Student: The target is an RNA methyltransferase from Alphaproteobacteria, and the site mixes charged side chains with greasy ones across strands and loops. How can an antibody Fv cover the greasy parts without burying charges unpaired?

The target: MAYQEQLADRLRIALDPALPLEERRMFGGLIFLFAGRMLCGTSGEDFMFRVGAARMEEALRQTGARPVQLGDRAPMSGFVWVQGSAVAGDAIDRWLHWCLENQRGLEPAQKRAP

The starting binder: VH: EVQLLESGGGLVQPGGSLRLSCAVSGITVSSYYMNWVRQAPGKGLEWIGIILRVGSTAYATWAKGRFTISRDNSKNTVYLQMNSLRAEDTAVYYCAREKPGGDDDSSFDLWGQGTLVTVSS VL: DIQMTQSPSSVSASVGDRVTITCQSSPSSFLSSVSWYQQKPGKAPKLLIYETSNLESGVPSRFSGSGSGTDFTLTISSLQPEDFATYYCGGNAFDSLGITFGGGTKVEIK

A model of the two together, with the target as the first chain:
Amino acid sequence: MAYQEQLADRLRIALDPALPLEERRMFGGLIFLFAGRMLCGTSGEDFMFRVGAARMEEALRQTGARPVQLGDRAPMSGFVWVQGSAVAGDAIDRWLHWCLENQRGLEPAQKRAP
Amino acid sequence: EVQLLESGGGLVQPGGSLRLSCAVSGITVSSYYMNWVRQAPGKGLEWIGIILRVGSTAYATWAKGRFTISRDNSKNTVYLQMNSLRAEDTAVYYCAREKPGGDDDSSFDLWGQGTLVTVSS
Amino acid sequence: DIQMTQSPSSVSASVGDRVTITCQSSPSSFLSSVSWYQQKPGKAPKLLIYETSNLESGVPSRFSGSGSGTDFTLTISSLQPEDFATYYCGGNAFDSLGITFGGGTKVEIK
């Protein structure tokens, strides 16, 4: 499996470079990590967005969105694939806003300075 | 020559704390993903956690809250802070480097020789 | 988290034998690749195979790796005296960022 460089570049351009981001090749794609957690990524012709459980229902109503499901496991809560062609223009900013909103709610206590 | 050298192991009582060091030479530690892995006597390998190049960390579920990975770039050293230790934490503790330049999934191409931690009253 | 099941847990073999070790993820979830490690008593693990089938530098060509999805195999085509050791697979779970090791396979002299 591979990822489309143009989809990766769309994520790079849309994400604030001041964030503690790191790119890691995983699962045949490219994953953007925020503070050690999966934020978003791309594989094949799809984006992956970690929108969180609270946004999951709304996210799945969007055109081209479907749950992330690995093998015969239940769908991963809070993760969606979205066809790259279905994320037109600046619609990627709404997706990334949901990801960042979820990330703020997931701030782990073990990573915070006391 | 690239070397990873763990230190700081020893005997500790249950409930105690211990900090392990992984001194790295021959490379700049902050340029690589660094991992801690443990092995109880006669048992298999068990991943503990990772520190990323930007300094963010992630842990196995069982290690969260008790174990903390950190790095001191000026000393080229990675640390494992272990708290609330129990008898089942008795193991040899290894640091390991993730192989650079991979196209997919991690593998550990460099390992230290390990440091033994014994948790016993 | 995934679990990695290695089979067999041990094997008794003679020099020259073909040895096959398998590693399977559970629940049946896809891994993109696995790595294989050799460990001798009192020593750190040594990487043999990365990304399923790529031989690490300095590893003899009698070692080979294959597989995809949930099922992976390490093969030693002709066992040598220095190959008596314990072998581990390692796979990466999508949601954990970490590696899960199999339980190990001890290869012993018959």

Tutor: We can take it swap by swap. Every structure and outcome here is predicted, not measured. Each trial modifies the template, meaning the best design so far, and is compared with it. Binder residues carry VH or VL, all others belong to the target, and numbering runs sequentially along each chain.

Student: Does VL F30Y weaken the interaction between the binder and the target?

Tutor: No, the predicted interaction tightens, and this becomes the template. The starting binder cannot be placed on the target with confidence, whereas VL Tyr30, in CDR-L1, rests against the loop residues Leu70 and Gly71. The swap adds only a hydroxyl, so a more polar tip may suit this spot.

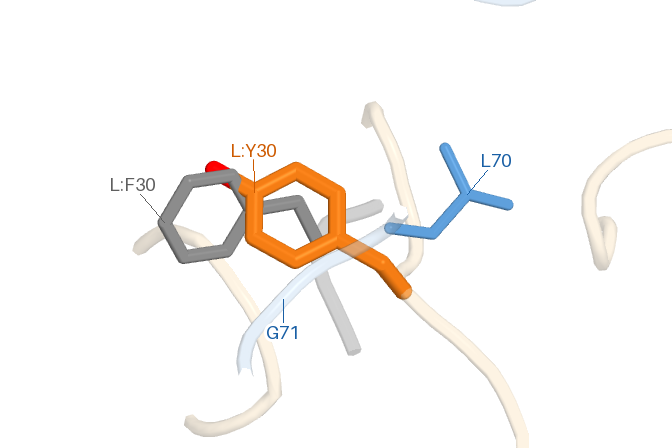
VL F30Y beside Leu70 and Gly71, with the old side chain gray, the new one orange and target residues blue. In every panel, a dashed line is a polar contact in that particular model; the text counts only contacts that most of the models share.

Student: What does VL P27E/S28E do to affinity?

Tutor: It lowers predicted affinity, so the template stays. In CDR-L1, the VL Pro27 backbone hydrogen-bonds to Arg73, which VL Ser28 grazes. Glutamates near an arginine look attractive, yet the variant has no reliable placement. Losing proline's rigidity or approaching the acidic Asp72 could be responsible.

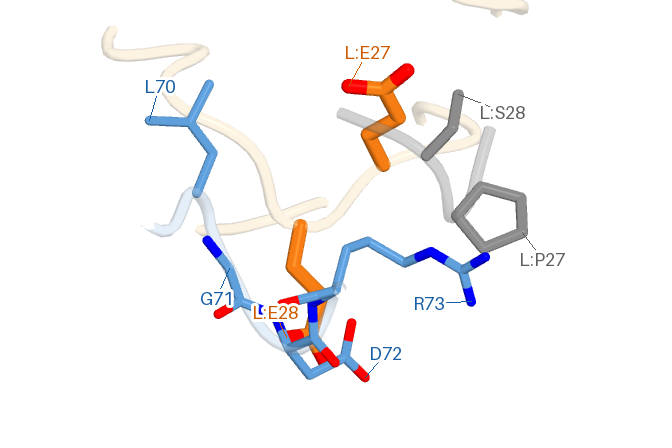
VL P27E/S28E laid onto the earlier design's pose, with Leu70, Gly71, Asp72 and Arg73.

Student: Is the VL S32D/D95E version a better binder than the template?

Tutor: No, they are predicted to be on par, and neither swap is kept. VL Asp32 lies against Phe27 as the serine does, adding a hydrogen bond to its backbone. In CDR-L3, VL Glu95 touches Phe79 where the aspartate touches Met76. An extra hydrogen bond need not pay, perhaps because its partners must first shed water.

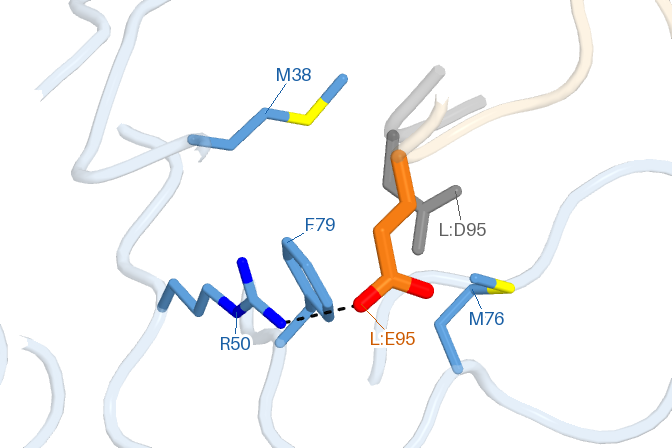
VL D95E with Met38, Arg50, Met76 and Phe79.

Student: Does the VH Y33L/VL S32Y variant retain less affinity than the template?

Tutor: No, it is predicted to hold more, and it becomes the template. VL Tyr32 covers Gly28 as well as Phe27, plausibly a good seat for a flat ring. In CDR-H1, VH Leu33 keeps contact with Arg24 but gives up the tyrosine's hydrogen bonds to Glu22 and the Glu23 backbone. Elsewhere, VH Leu52 meets the target's Leu33, and VH Asp103 loses its salt bridge to Arg25. Neither swap can be credited alone.

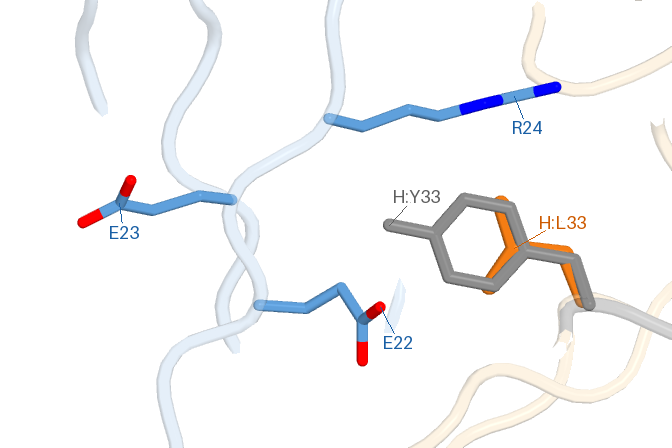
VH Y33L with Glu22, Glu23 and Arg24.

Student: Identify the impact of VL N92Y/D95I on binding strength.

Tutor: Predicted binding strength decreases sharply, and the template stands. In its CDR-L3, VL Asn92 sits against Phe27, while VL Asp95 skims a largely hydrophobic patch including Met38, Met76 and Phe79. The greasier pair yields no dependable binding arrangement. Crowding is possible, though no contacts are available to confirm it.

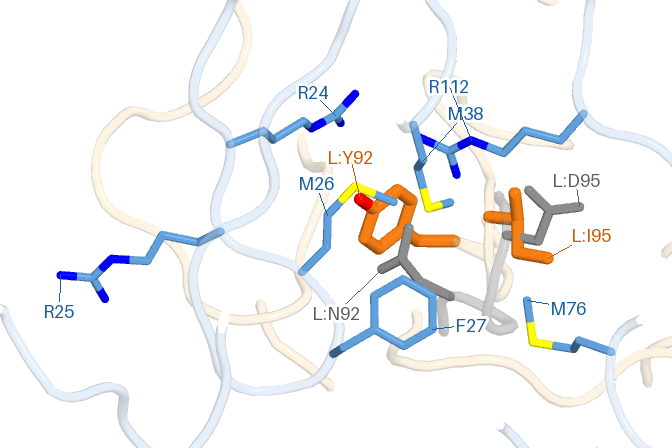
VL N92Y/D95I with target residues including Met26, Phe27, Met38 and Met76.

Student: What does VL Y30E do to affinity for the target?

Tutor: It leaves computed affinity alone, so the tyrosine stays. VL Glu30 keeps the contact with Gly71 and drops the one with Leu70. A ring on Leu70 therefore seems dispensable in this template, and tyrosine and glutamate do share a polar tip.

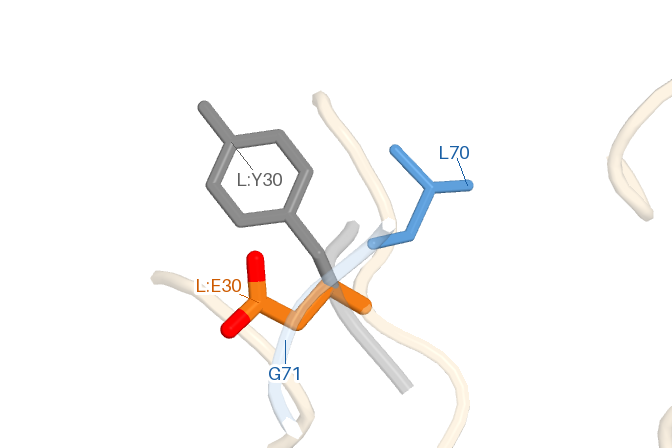
VL Y30E with Leu70 and Gly71.

Student: Does VL A93S weaken the interaction?

Tutor: No, the modelled interaction is essentially unaffected, and the alanine remains. Either residue only brushes Phe27 from CDR-L3, so the added hydroxyl apparently finds little to do.

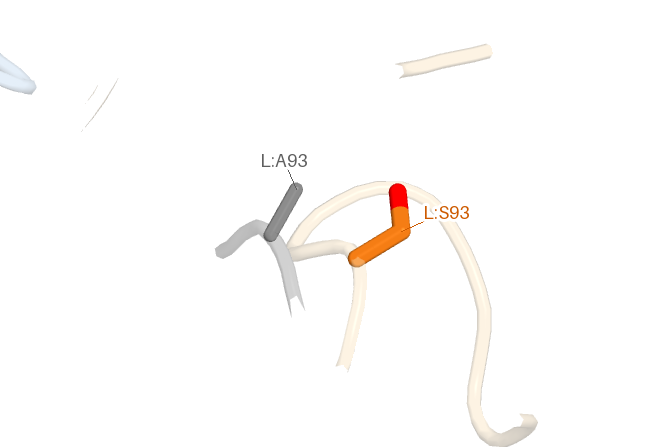
VL A93S, with no target residue close enough to be drawn.

Student: What does VH L33F/D105S do to the binder's affinity?

Tutor: It raises predicted affinity greatly, and both swaps enter the template. VH Phe33 lies against Glu22 and Arg24, where leucine reaches only Arg24. In CDR-H3, VH Ser105 trades the aspartate's contact with Met26 for a backbone-to-backbone hydrogen bond with Arg25. Similar bonds appear between VH Asp103 and Gly28 and between VL Ser28 and Asp72, while VH Val54 meets Glu22. The ring may cover the long side chains better, and serine may let the loop settle along the strand, but their shares cannot be separated.

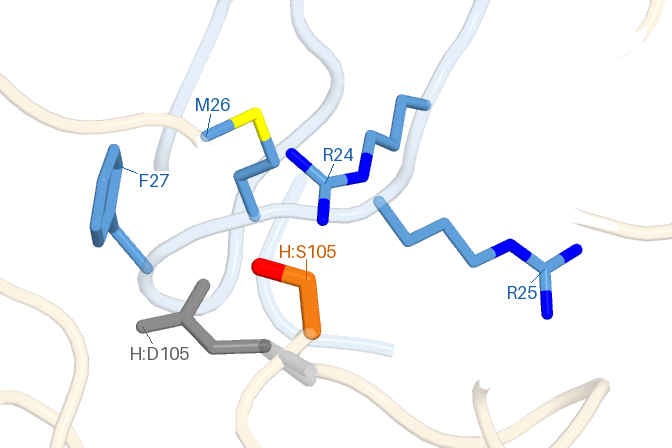
VH D105S with Arg24, Arg25, Met26 and Phe27.

Student: Is the VH A58S/VL D95N version a better binder than the template?

Tutor: No, the predictions put them level, so the template is unchanged. VH position 58, in CDR-H2, grazes Gly36 either way. VL Asn95 exchanges the aspartate's salt bridge with Arg73 for contact with Phe79. The VL Ser28 bond to Asp72 and the VL Asn92 contact with Phe27 also go, without evident net cost.

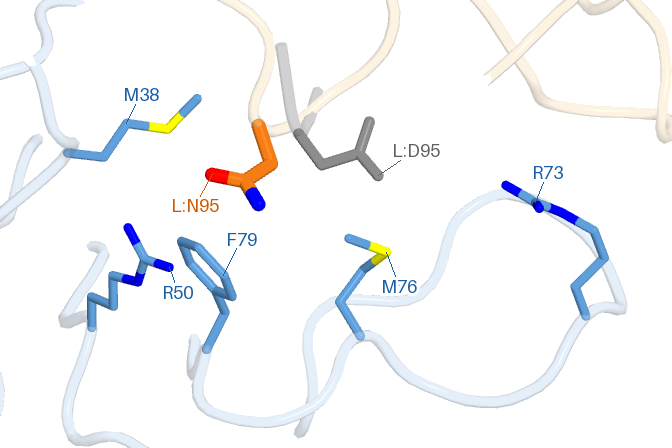
VL D95N with Met38, Arg50, Arg73, Met76 and Phe79.

Student: Does the VL S29I/D95S variant retain less affinity?

Tutor: No, it is expected to retain about the same, and it is not adopted. VL Ile29 loses the serine's hydrogen bond to Arg73 but leans on both Arg73 and Leu70, and VL Pro27 gains contact with Arg73. VL Ser95 abandons the salt bridge and finds no stable partner. Either that bridge is worth little or the new packing compensates.

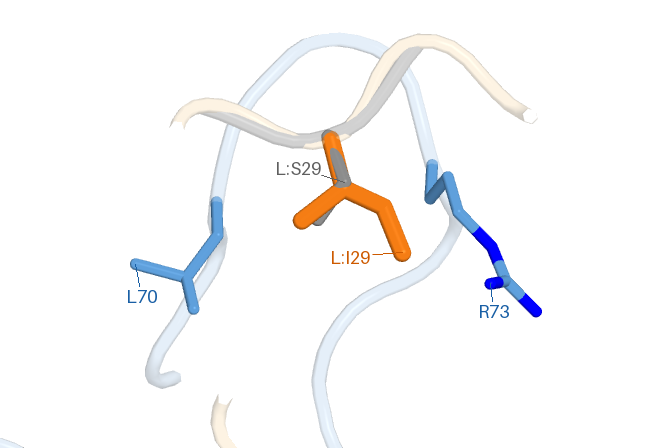
VL S29I with Leu70 and Arg73.

Student: Identify the impact of VH I50L on binding strength.

Tutor: Computed binding strength decreases, so isoleucine stays. VH Ile50, in CDR-H2, only just reaches Arg24, and leucine makes no lasting target contact. So faint a contact hardly explains the loss; isoleucine's particular shape may support neighbouring binder residues.

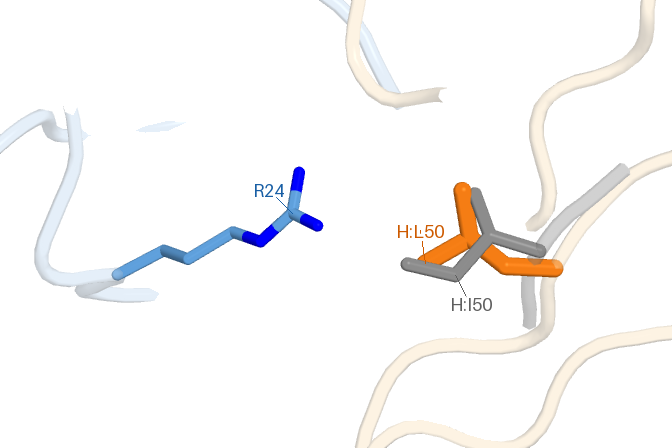
VH I50L with Arg24.

Student: What does VH S105P/VL S28T do to affinity?

Tutor: It reduces predicted affinity severely, and both swaps are discarded. VH Pro105 presses against Arg24 and Met26 but lacks the serine's backbone bond with Arg25. Proline has no amide hydrogen and restricts the backbone, either of which could spoil that pairing. However, VL Thr28 also shifts its backbone bond from Asp72 to Arg73, and VL Ser29 stops packing against Arg73, so proline may not be the only cause.

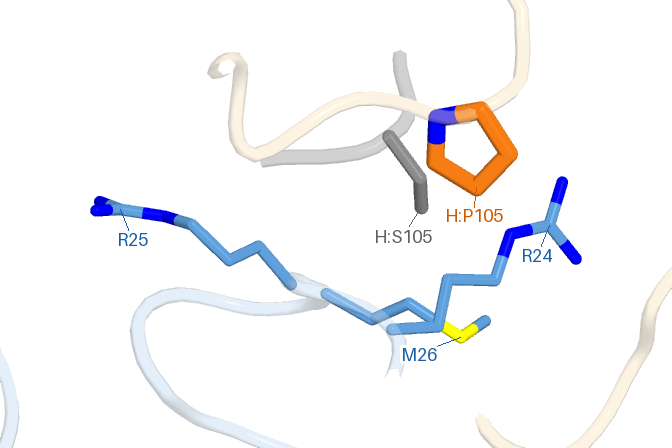
VH S105P with Arg24, Arg25 and Met26.

Student: Does VH G101S/VL S96I weaken the interaction?

Tutor: Yes, it greatly weakens the modelled interaction, and the template holds. VH Gly101 lightly touches Arg25, and VL Ser96 skims Met26, Phe27 and Met38; neither replacement keeps a steady contact. The backbone bonds to Arg25 and Asp72 vanish, as does the VH Leu52 contact with Leu33. New contacts elsewhere with Gly28, Arg73 and Met26 do not make up for this. The added bulk may reshape the CDR3 loops.

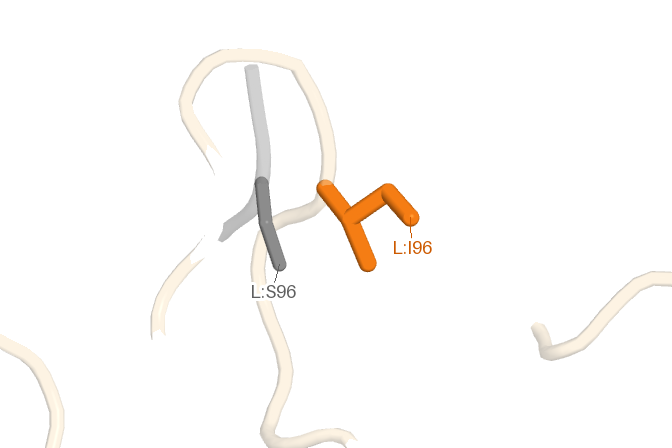
VL S96I, with no target residue near enough to be drawn.

Student: What does VL N92V/L97F do to the binder's affinity?

Tutor: It lowers predicted affinity steeply, so neither is kept. VL Val92 still meets Phe27. VL Phe97 retains the backbone bond to Arg24 and the contact with Leu33, but touches Gly36 in place of Met26 and Met38. The bonds from VH Asp104 to Phe27 and VL Ser28 to Asp72 also disappear. A rigid ring may fit among the methionines less well than leucine, though the valine could contribute too.

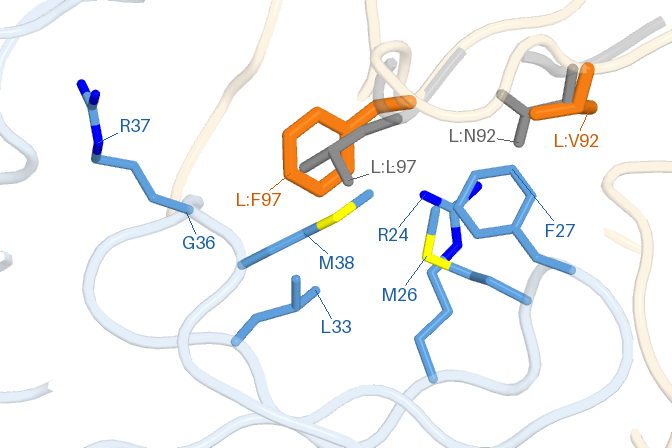
VL N92V/L97F with Arg24, Met26, Phe27, Leu33, Gly36, Arg37 and Met38.

Student: Is the VH I50V/S56K version a better binder than the template?

Tutor: No, it is predicted to be a far poorer binder, and the template stays. Before the swaps, VH Ile50 grazes Arg24 and VH Ser56, also in CDR-H2, nestles against Ala35. Afterwards no trustworthy placement emerges. Lysine may be too long for that spot, or valine may lack isoleucine's supporting shape.

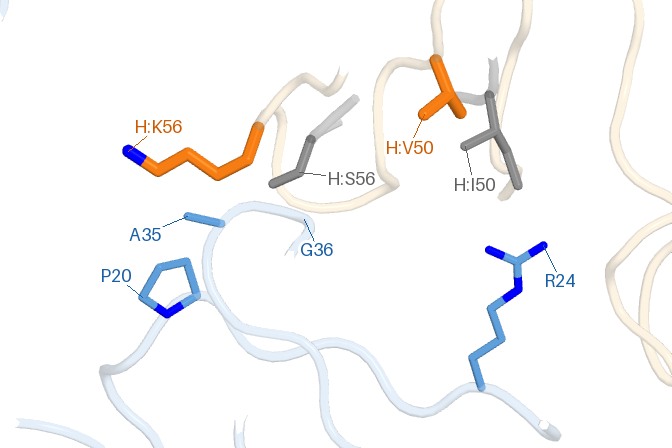
VH I50V/S56K with Pro20, Arg24, Ala35 and Gly36.

Student: Does the VH G101A/D103V variant retain less affinity than the template?

Tutor: Yes, it retains less in the prediction and is set aside. VH Ala101 loses glycine's light touch on Arg25. VH Val103 merely brushes Arg25, without the aspartate's backbone bond to Gly28, and VH Asp104 lets go of the Phe27 backbone. CDR-H3 may need a conformation that glycine permits or branched valine resists.

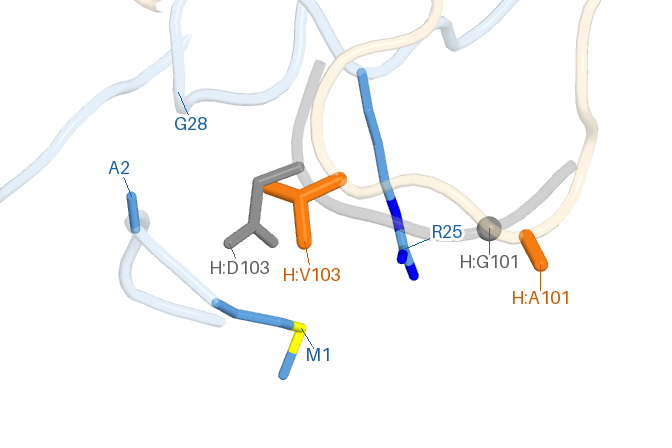
VH G101A/D103V with Met1, Ala2, Arg25 and Gly28.

Student: Which design comes out best overall?

Tutor: The one carrying VH Y33F/D105S and VL F30Y/S32Y relative to the start. It is predicted to bind far better than the starting binder, with a confidently modelled interface.

Its sequence: VH: EVQLLESGGGLVQPGGSLRLSCAVSGITVSSYFMNWVRQAPGKGLEWIGIILRVGSTAYATWAKGRFTISRDNSKNTVYLQMNSLRAEDTAVYYCAREKPGGDDSSSFDLWGQGTLVTVSS VL: DIQMTQSPSSVSASVGDRVTITCQSSPSSYLYSVSWYQQKPGKAPKLLIYETSNLESGVPSRFSGSGSGTDFTLTISSLQPEDFATYYCGGNAFDSLGITFGGGTKVEIK

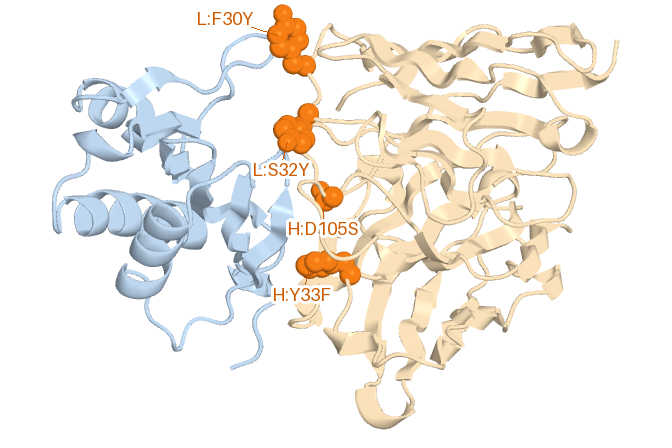
The whole final complex, with the target pale blue, the binder pale orange and side chains that differ from the start as orange spheres.

Student: So what does this target want from a binder?

Tutor: The predictions favor hydrophobic side chains on its greasy surface: VL Phe94 among Phe27, Met38, Val68, Leu70, Met76 and Phe79, VL Leu97 against Met26, Leu33 and Met38, and VL Tyr32 over Phe27 and Gly28. On the charged strand, the VH Phe33 ring covers Glu22 and Arg24, which form salt bridges with VH Arg53 and VH Glu98 respectively. Those two partners and VL Phe94 are never varied, so their value is inferred from contacts.

They also favor hydrogen bonds to the target's backbone at Arg25, Phe27 and Gly28, made by the small polar VH Ser105, Asp104 and Asp103. VL position 30 does better with tyrosine than phenylalanine and also accepts glutamate, while VL position 95 tolerates several polar residues.

They disfavor replacing VH Ile50. With the caution that the rest comes from paired swaps, they also argue against proline at VH 105, valine at VH 103, glutamates at VL 27 and 28, greasier residues at VL 92, and extra bulk at VH Gly101, VH Ser56, VL Ser96 or VL Leu97.